# Mutating a minibinder against holo-[acyl-carrier-protein] synthase

Target, from Exiguobacterium sibiricum: MIFGIGLDLVELEQIRQTLERQPRIVKRVLTAEEQNRFYTLSDKRQLEYLAGRFAAKEAFVKAFGTGIGADVSWLDLEVLNEASGRPVMTGPFEGTIHLSITHSDHYAAAQVLLEKRSSDVSTNLDRN

Starting binder, 90 residues: GLEEAIEDLRDFFRSEGAPREYRELRRDIARVRRAARRARSGRGRRRFKRAILRFLARLREVAERYGDNSVEVRYHISEFSDIAASEDDQ

The predicted pose of the binder on its target:
């Protein structure tokens, strides 16, 4: 059962400008583990990384149905890469969090689909 | 703290960002400042949390009205949200 879907598109230039004026955005958006990765990257890759995580976490909030700060903060969410390089999100959702992140020269975009098994509540009704 | 968050917000809105949004929010900001001062004296913690939440609702409403969904606006929403959440920690 699809609980929700969210999409966010972020301009890399807006991330750069915000990072200049509000450098605390890094520790407000990224967990400690994400920050460890962030600071090993070149300047261009840092912008792409931060923008991608920002878009992913915003897409989760849209899929979850609440704004940041009401029930879920950015730091309740973490996006790490598997060995394959595939990003995987963990967060406060009882079910599967599907995530895709992409970027171009000017934008980062992310899509989150929150899936609950349709049988979580009515597991045994279809046995007969 | 709160005064730094408000100053950063004002600087953003007064630049190319959203000066119209700031003009609509001045009174809401004043209410939050008053509530914060009372909370520092050990009174009005519940009132401070209500003032922050009201301000957040107003900020979201005003940003939507002017189509302002920028990264920096969302950053400021998050900062004030965290300030409101810290009132639950005692």
């Amino acid at each position: 059962m699809i609980f929700g879907i969210g999409l966010d598109l972020v301009e890399l230039e807006q991330i750069r400008q915000t990072l200049e004026r509000q450098p605390r955005i890094v520790k407000r958006v990224l967990t400690a583990e994400e920050q460890n990765r962030f600071y090993t990257l070149s300047d261009k890759r840092q912008l792409e990384y931060l923008a991608g995580r920002f878009a992913a976490k915003e897409a989760f909030v849209k899929a979850f149905g609440t704004g940041i700060g009401a029930d879920v903060s950015w730091l309740d969410l973490e996006v790490l890469n598997e060995a394959s390089g595939r990003p995987v999100m963990t967060g406060p959702f009882e079910g599967t969090i599907h995530l895709s992140i992409t970027h171009s020269d000017h934008y980062a975009a992310a899509q989150v689909l929150l899936e609950k098994r349709s049988s979580d509540v009515s597991t045994n009704l279809d046995r007969n | 703290g709160l005064e730094e968050a408000i100053e950063d917000l004002r600087d953003f809105f007064r630049s190319e960002g959203a000066p119209r949004e700031y003009r609509e929010l001045r009174r809401d900001i004043a209410r939050v400042r008053r509530a914060a001062r009372r909370a520092r004296s050990g009174r009005g913690r519940r009132r401070f949390k209500r003032a922050i939440l009201r301000f957040l609702a107003r900020l979201r409403e005003v940003a939507e009205r002017y189509g302002d969904n920028s990264v920096e606006v969302r950053y400021h929403i998050s900062e004030f949200s965290d300030i409101a959440a810290s009132e639950d920690d005692q």

The target site combined a basic helical patch (Arg21, Arg24, Arg28), nonpolar side chains (Ile15, Ile25, Phe54, Trp74), an acidic pair (Asp8, Glu58) and a loop around Ile68. The starting binder met it mainly with helix 4. All structures and binding outcomes here were predicted, with no experimental measurements behind them.

Each mutant was built on the template, meaning the best binder up to that point, and compared with it.

## Helix 4 and its neighbours

The first mutant was F12E+R60Q. Binder Phe12 had grazed target Arg21, and binder Arg60 had hydrogen-bonded to the backbone of target Ile68. This variant was predicted to bind less avidly than the template. No reliable pose emerged; the shorter glutamine may have failed to reach the backbone, though the two mutations were not separated.

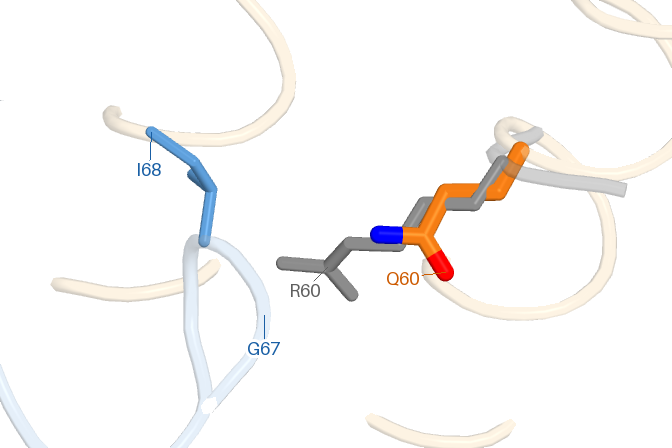
R60Q beside target Gly67 and Ile68, with the old side chain gray, the new one orange and the target's residues blue. The close-ups each come from a single predicted structure, whose polar contacts are dashed; a bond that most other predictions lack is treated as absent in the text.

E4K+V71S+E79W+S81L came next. Binder Val71 had nestled against target Gln14, Ile15, Thr18 and Phe54, and Glu79 had paired with target Arg24; Ser81 was marginal, and Glu4 had no stable partner. The predicted binding call was much weakened. The complex could not be modelled confidently, plausibly because a nonpolar contact and a salt bridge were removed together.

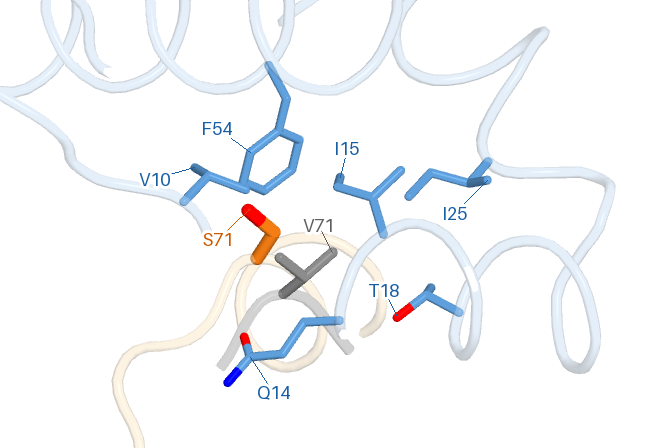
V71S, overlaid on the template's pose, with target Gln14, Ile15, Thr18 and Phe54.

V71Y+R74Y+S81W put aromatic rings at three positions. Besides Val71 and Ser81, it replaced binder Arg74, which had formed salt bridges with target Asp8 and Glu58. Relative to the template, predicted affinity was sharply lowered. The placement was uncertain. Tyrosine could not supply the lost charge and may have been too bulky for the valine's space.

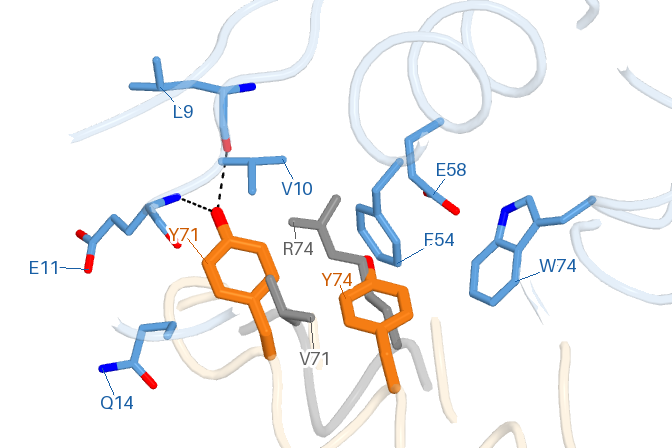
V71Y and R74Y with target Val10, Gln14, Phe54 and Glu58.

E72Q+R74Q+H76M+E79I neutralized binder Glu72, Arg74 and Glu79, the partners of target Arg21, Asp8/Glu58 and Arg24 respectively; His76 had only skimmed target Gln22. Modelled binding was worse than the template's. Gln74 and Ile79 still lay against the target and Gln72 brushed it, but their salt bridges were gone. New pairings of binder Glu4 and Asp8 with target Arg28 apparently did not compensate.

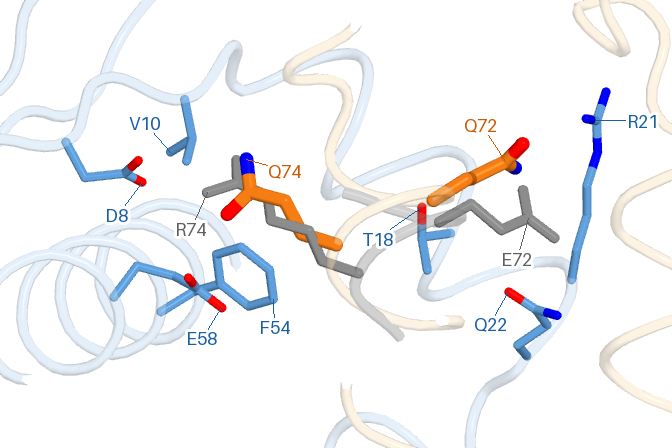
R74Q and E72Q with target Asp8, Thr18, Arg21, Phe54 and Glu58.

E72S+H76N introduced small polar residues where binder Glu72 had touched target Thr18 and Arg21, and His76 had approached target Gln22. The variant was expected to bind less avidly than the template. Both new residues hydrogen-bonded to target Gln22, and Ser72 also to Thr18, but these bonds seemed a poor exchange for the Arg21 salt bridge.

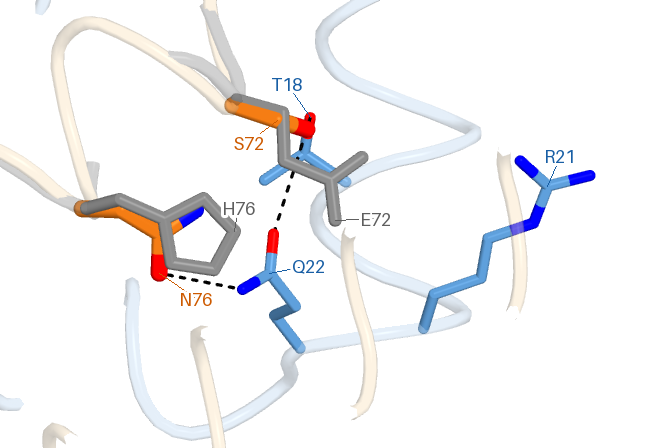
E72S and H76N with target Thr18, Arg21 and Gln22.

E72R+E79M replaced the binder glutamates paired with target Arg21 and Arg24. The computed call was a large weakening. No dependable pose was found. Removing both acids and adding an arginine probably made this face unsuited to the basic patch.

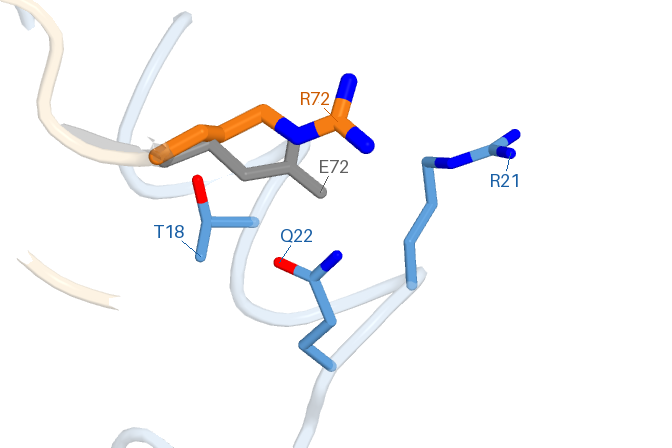
E72R with target Thr18, Arg21 and Gln22.

In I77E+D82M, binder Ile77 had been at the fringe of target Ile68, while Asp82 had paired with target Arg28. Predicted affinity fell far below the template's, and the pose was unresolved. The lost salt bridge might have mattered, or a charge at position 77 might have disturbed the binder's own packing.

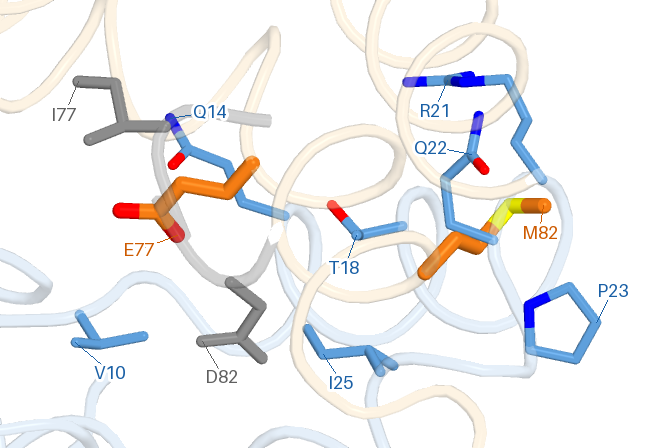
I77E and D82M, overlaid on the template's pose, with target Gln14, Thr18, Arg21, Gln22 and Ile25.

## The face toward target Arg24, Ile25 and Arg28

Y75R+E79L+S81D changed binder Tyr75, which had rested on target Gln22, Ile25 and Arg28, along with Glu79, the partner of target Arg24, and Ser81, near target Gly69. Binding was predicted to be much worse than the template's. With no trustworthy pose, the reason was a guess: an arginine had been added and a glutamate removed opposite the target's arginines.

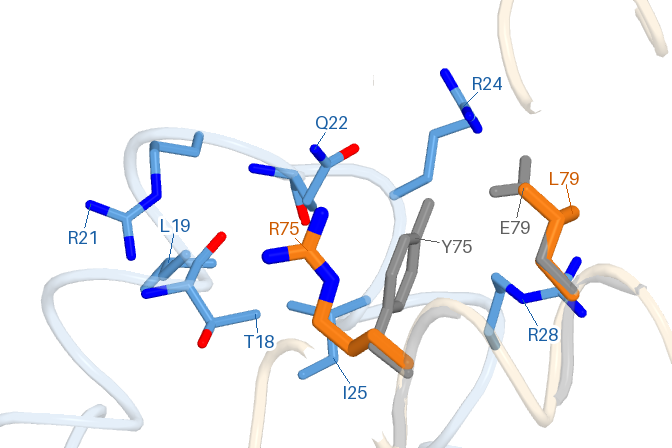
Y75R and E79L, overlaid on the template's pose, with target Gln22, Arg24, Ile25 and Arg28.

S70H+Y75F+D82E removed the hydroxyl from that same tyrosine, enlarged binder Ser70 beside target Gln14, and lengthened Asp82, the partner of target Arg28. This variant was predicted to bind more avidly and became the template. Phe75 lay against target Ile25, Arg28 and Val29, and His70 against target Gln14. Glu82 reached target Gly69 and Ser73 and hydrogen-bonded to the Trp74 backbone. A less polar ring and a longer reach may both have helped, but no mutation was isolated.

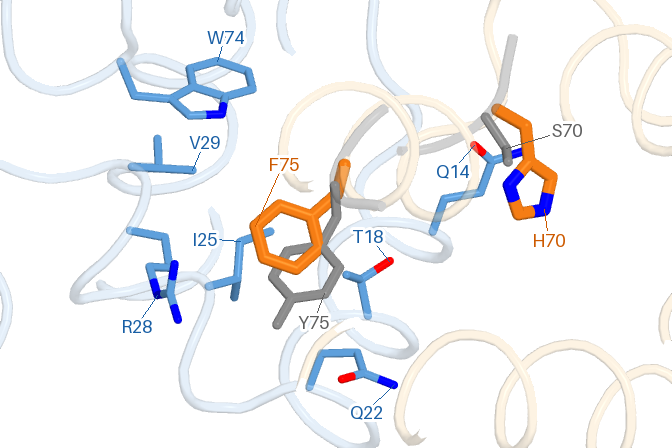
Y75F and S70H with target Gln14, Ile25, Arg28 and Val29.

E4A+F12W+E79W followed. In the new template, binder Glu4 paired with target Arg24, Glu79 paired with target Arg24 and Arg28, and Phe12 grazed target Arg21. The predicted call was greatly weakened. Trp12 and Trp79 settled against the arginines, but Ala4 hardly reached the target, and binder Arg74 lost its bridge to target Glu58. Aromatic packing appeared not to substitute for charge pairing.

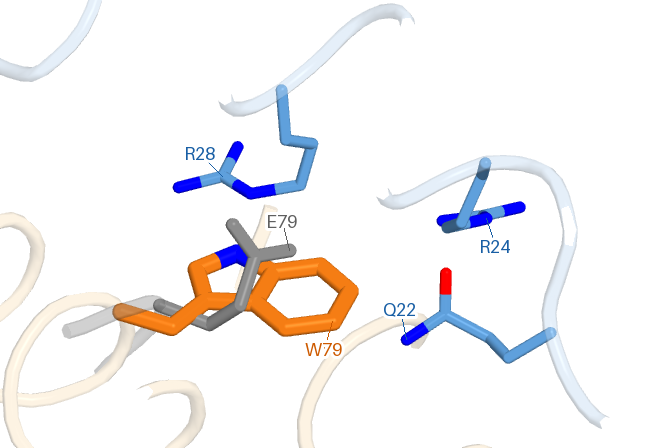
E79W with target Gln22, Arg24 and Arg28.

F12L+N69E+E72Q+E79K altered two peripheral binder residues, Phe12 and Asn69, and the glutamates facing target Arg21, Arg24 and Arg28. Computed affinity was lowered substantially relative to the template. No convincing complex formed in the model, and repulsion between Lys79 and the target arginines was one plausible cause.

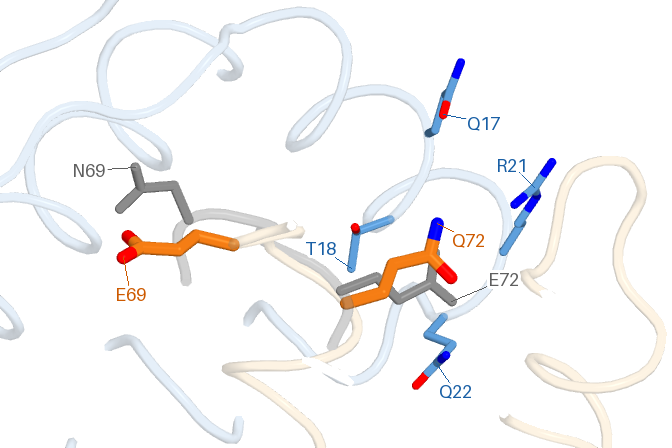
E72Q and N69E with target Gln17, Thr18, Arg21 and Gln22.

A5S+D8G lay in helix 1. Binder Ala5 had skimmed target Arg24, while binder Asp8 had paired with it and touched target Gln22. Modelled binding was better than the template's, so both mutations were carried forward. Ser5 hydrogen-bonded to target Arg24, and Gly8 made little contact. Binder His70 gained a hydrogen bond to target Gln17, and Glu72 gained bonds to target Thr18 and Gln22. The smaller residue may have let helix 4 seat better, outweighing the lost salt bridge.

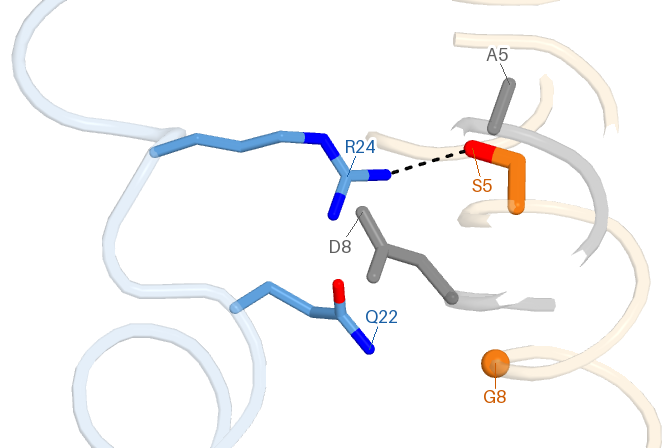
D8G and A5S with target Gln22 and Arg24.

## Around target Asp8, Glu58 and Phe54

D68S+R74E changed binder Asp68, which had no lasting contact, and reversed the charge of Arg74, the partner of target Asp8 and Glu58. The variant was expected to bind less avidly than the template. Glu74 still touched target Phe54 but sat near the like charge of target Glu58, which may explain why the pose shifted. Helix 1 contacts with target Arg24 were lost.

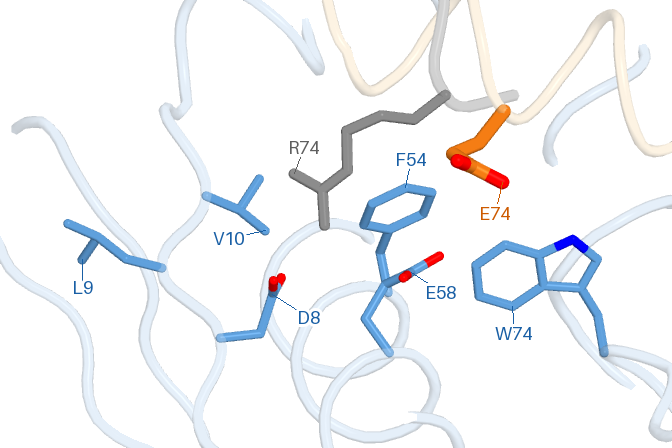
R74E with target Asp8, Phe54, Glu58 and Trp74.

E72D+R74L+F75Y+A85L shortened binder Glu72 at target Thr18, Arg21 and Gln22, removed Arg74 from the acidic pair, restored the hydroxyl on the ring beside target Ile25, and enlarged the marginal Ala85. The computed call was strongly weakened. In a shifted pose, Asp72 kept the Arg21 bridge but lost target Gln22, Tyr75 lost target Arg28, and Leu85 found no partner. Leu74 touched target Phe54, Glu58 and Trp74, yet this packing apparently could not replace the charge.

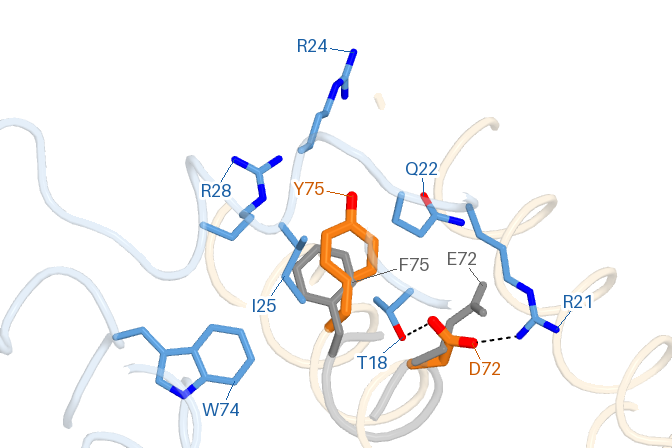
F75Y and E72D with target Thr18, Arg21, Gln22, Ile25 and Arg28.

G8D+R74S+F75Y+E82D restored three starting residues and truncated Arg74 at the acidic pair. Binder Gly8 had been near target Gln22, Phe75 on target Ile25 and its neighbours, and Glu82 paired with target Arg28. Predicted affinity was lowered relative to the template. The pose moved: Tyr75 hydrogen-bonded to target Gln22 and Asp82 retained the Arg28 bridge, but Ser74 contacted only target Phe54 and Trp74. The missing positive charge probably contributed.

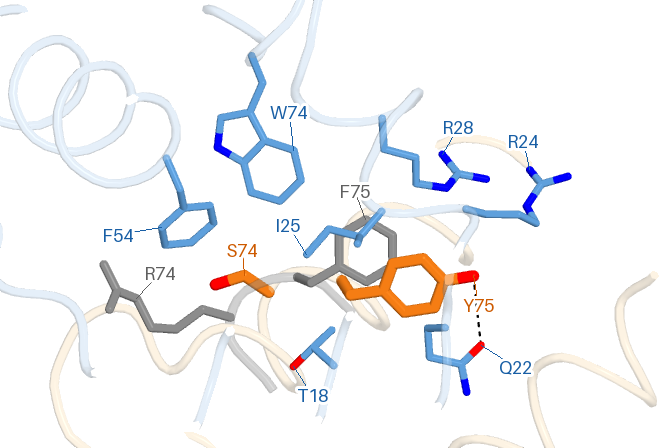
F75Y and R74S with target Gln22, Ile25, Arg28, Phe54 and Trp74.

E72K+R74Q+E82D+A85I changed the binder's partners for target Arg21, Asp8/Glu58 and Arg28, plus Ala85 near target Gly69 and Ala70. Binding was modelled as far worse than the template's, without a reliable pose. A lysine facing Arg21 and a neutral residue facing the acids probably spoiled the charge match at both places.

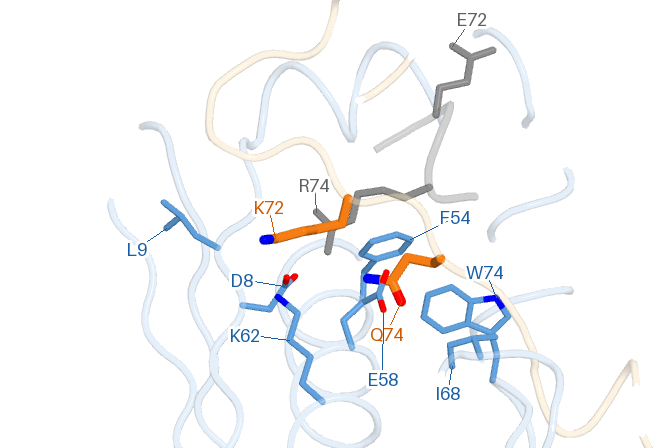
R74Q and E72K, overlaid on the template's pose, with target Asp8, Phe54, Glu58 and Lys62.

R74S+S81N again shortened the binder arginine at the acidic pair, this time with a change to Ser81, which had brushed target Ile68 and Gly69. The variant was predicted to bind far less avidly than the template. Ser74 again touched target Phe54 and Trp74 in a displaced pose, with no salt bridges, while Asn81 grazed target Asp71. The contacts did not explain why this drop exceeded that of the earlier R74S mutant.

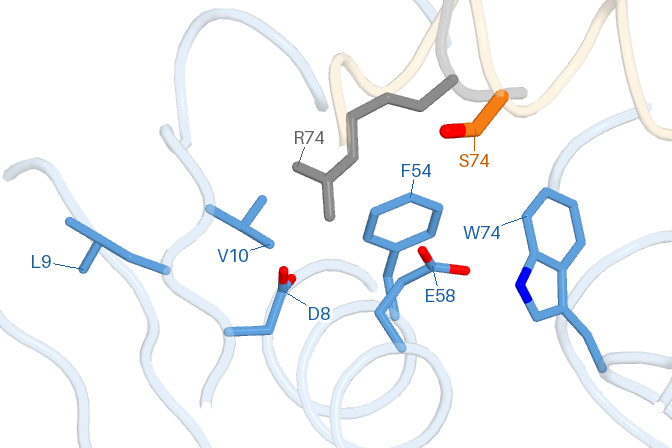
R74S with target Asp8, Phe54, Glu58 and Trp74.

## Along the length of helix 4

E72W+E79Y+S81T+E82W changed the marginal Ser81 and put aromatics in place of the binder glutamates that had paired with target Arg21, Arg24 and Arg28. The predicted call was severely weakened. The binder could not be placed with confidence, consistent with lost charge complementarity, excess bulk or both.

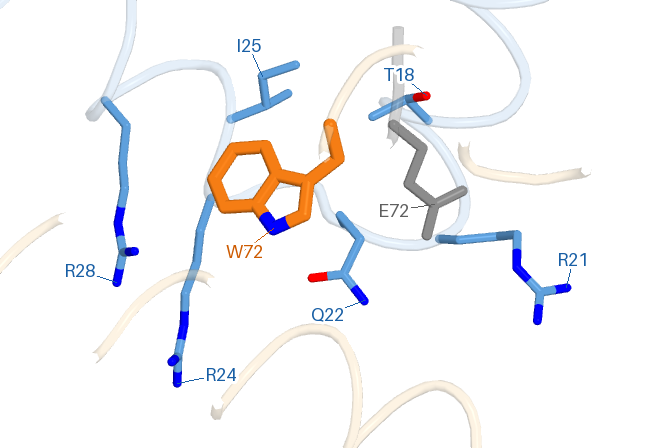
E72W with target Thr18, Arg21, Gln22 and Arg24.

S15A+D68P+R74K+H76L changed binder Ser15 and Asp68, neither in steady contact, Arg74 at the acidic pair, and His76, which had leaned on target Gln22. Predicted affinity was raised relative to the template, and all four mutations were kept. Lys74 preserved the bridges to target Asp8 and Glu58, and Ala15 packed against target Arg21. Leu76 made only glancing contacts. Pro68 made none, though it may have stiffened its loop. The gain could not be assigned to any one mutation.

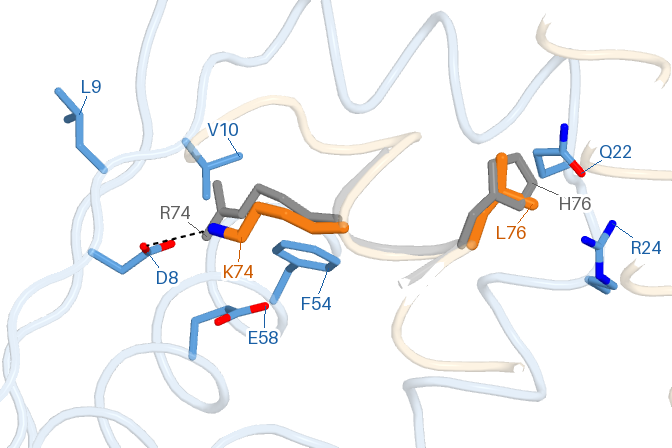
R74K and H76L with target Asp8, Gln22, Arg24, Phe54 and Glu58.

## What this target asked of a binder

The best design combined S70H+Y75F+D82E, A5S+D8G and S15A+D68P+R74K+H76L. It was predicted to bind far better than the start, through a confidently modelled interface.

Final binder: GLEESIEGLRDFFRAEGAPREYRELRRDIARVRRAARRARSGRGRRRFKRAILRFLARLREVAERYGPNHVEVKFLISEFSEIAASEDDQ

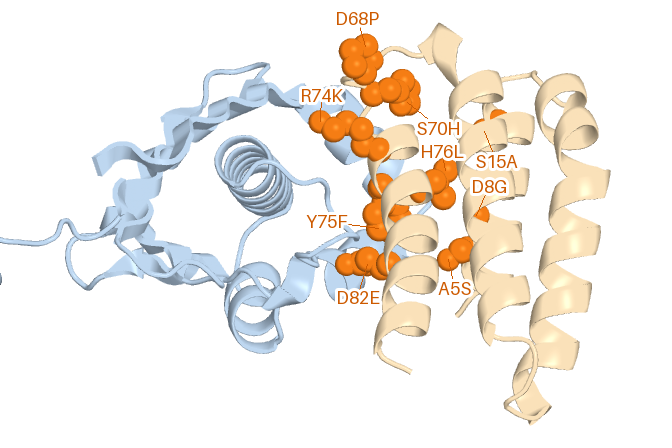
The whole final complex, with the target pale blue, the binder pale orange and side chains that differ from the start as orange spheres.

The predictions favored a helix 4 whose charges complemented the target's: glutamates at binder positions 72 and 79 facing target Arg21, Arg24 and Arg28, and lysine or arginine at 74 facing target Asp8 and Glu58. Every mutant that removed or reversed one of these charges fared worse, although each carried other mutations too.

Among those charges, the favored binder had a compact valine at 71 against target Ile15, Thr18 and Phe54, and a phenylalanine at 75 against target Ile25 and Val29. Binder Ser78 and Glu82 hydrogen-bonded to target Trp74. Helix 1 supported the edge, with Glu4 and Glu16 pairing with target arginines and small residues at 8 and 15 beside target Gln22 and Arg21.

The predictions disfavored positive charge opposite the arginine patch, acidic or neutral residues at 74, and bulky aromatics in place of salt bridges. Mutants that replaced Val71 or Ser81 also fared poorly, though neither position was tested alone.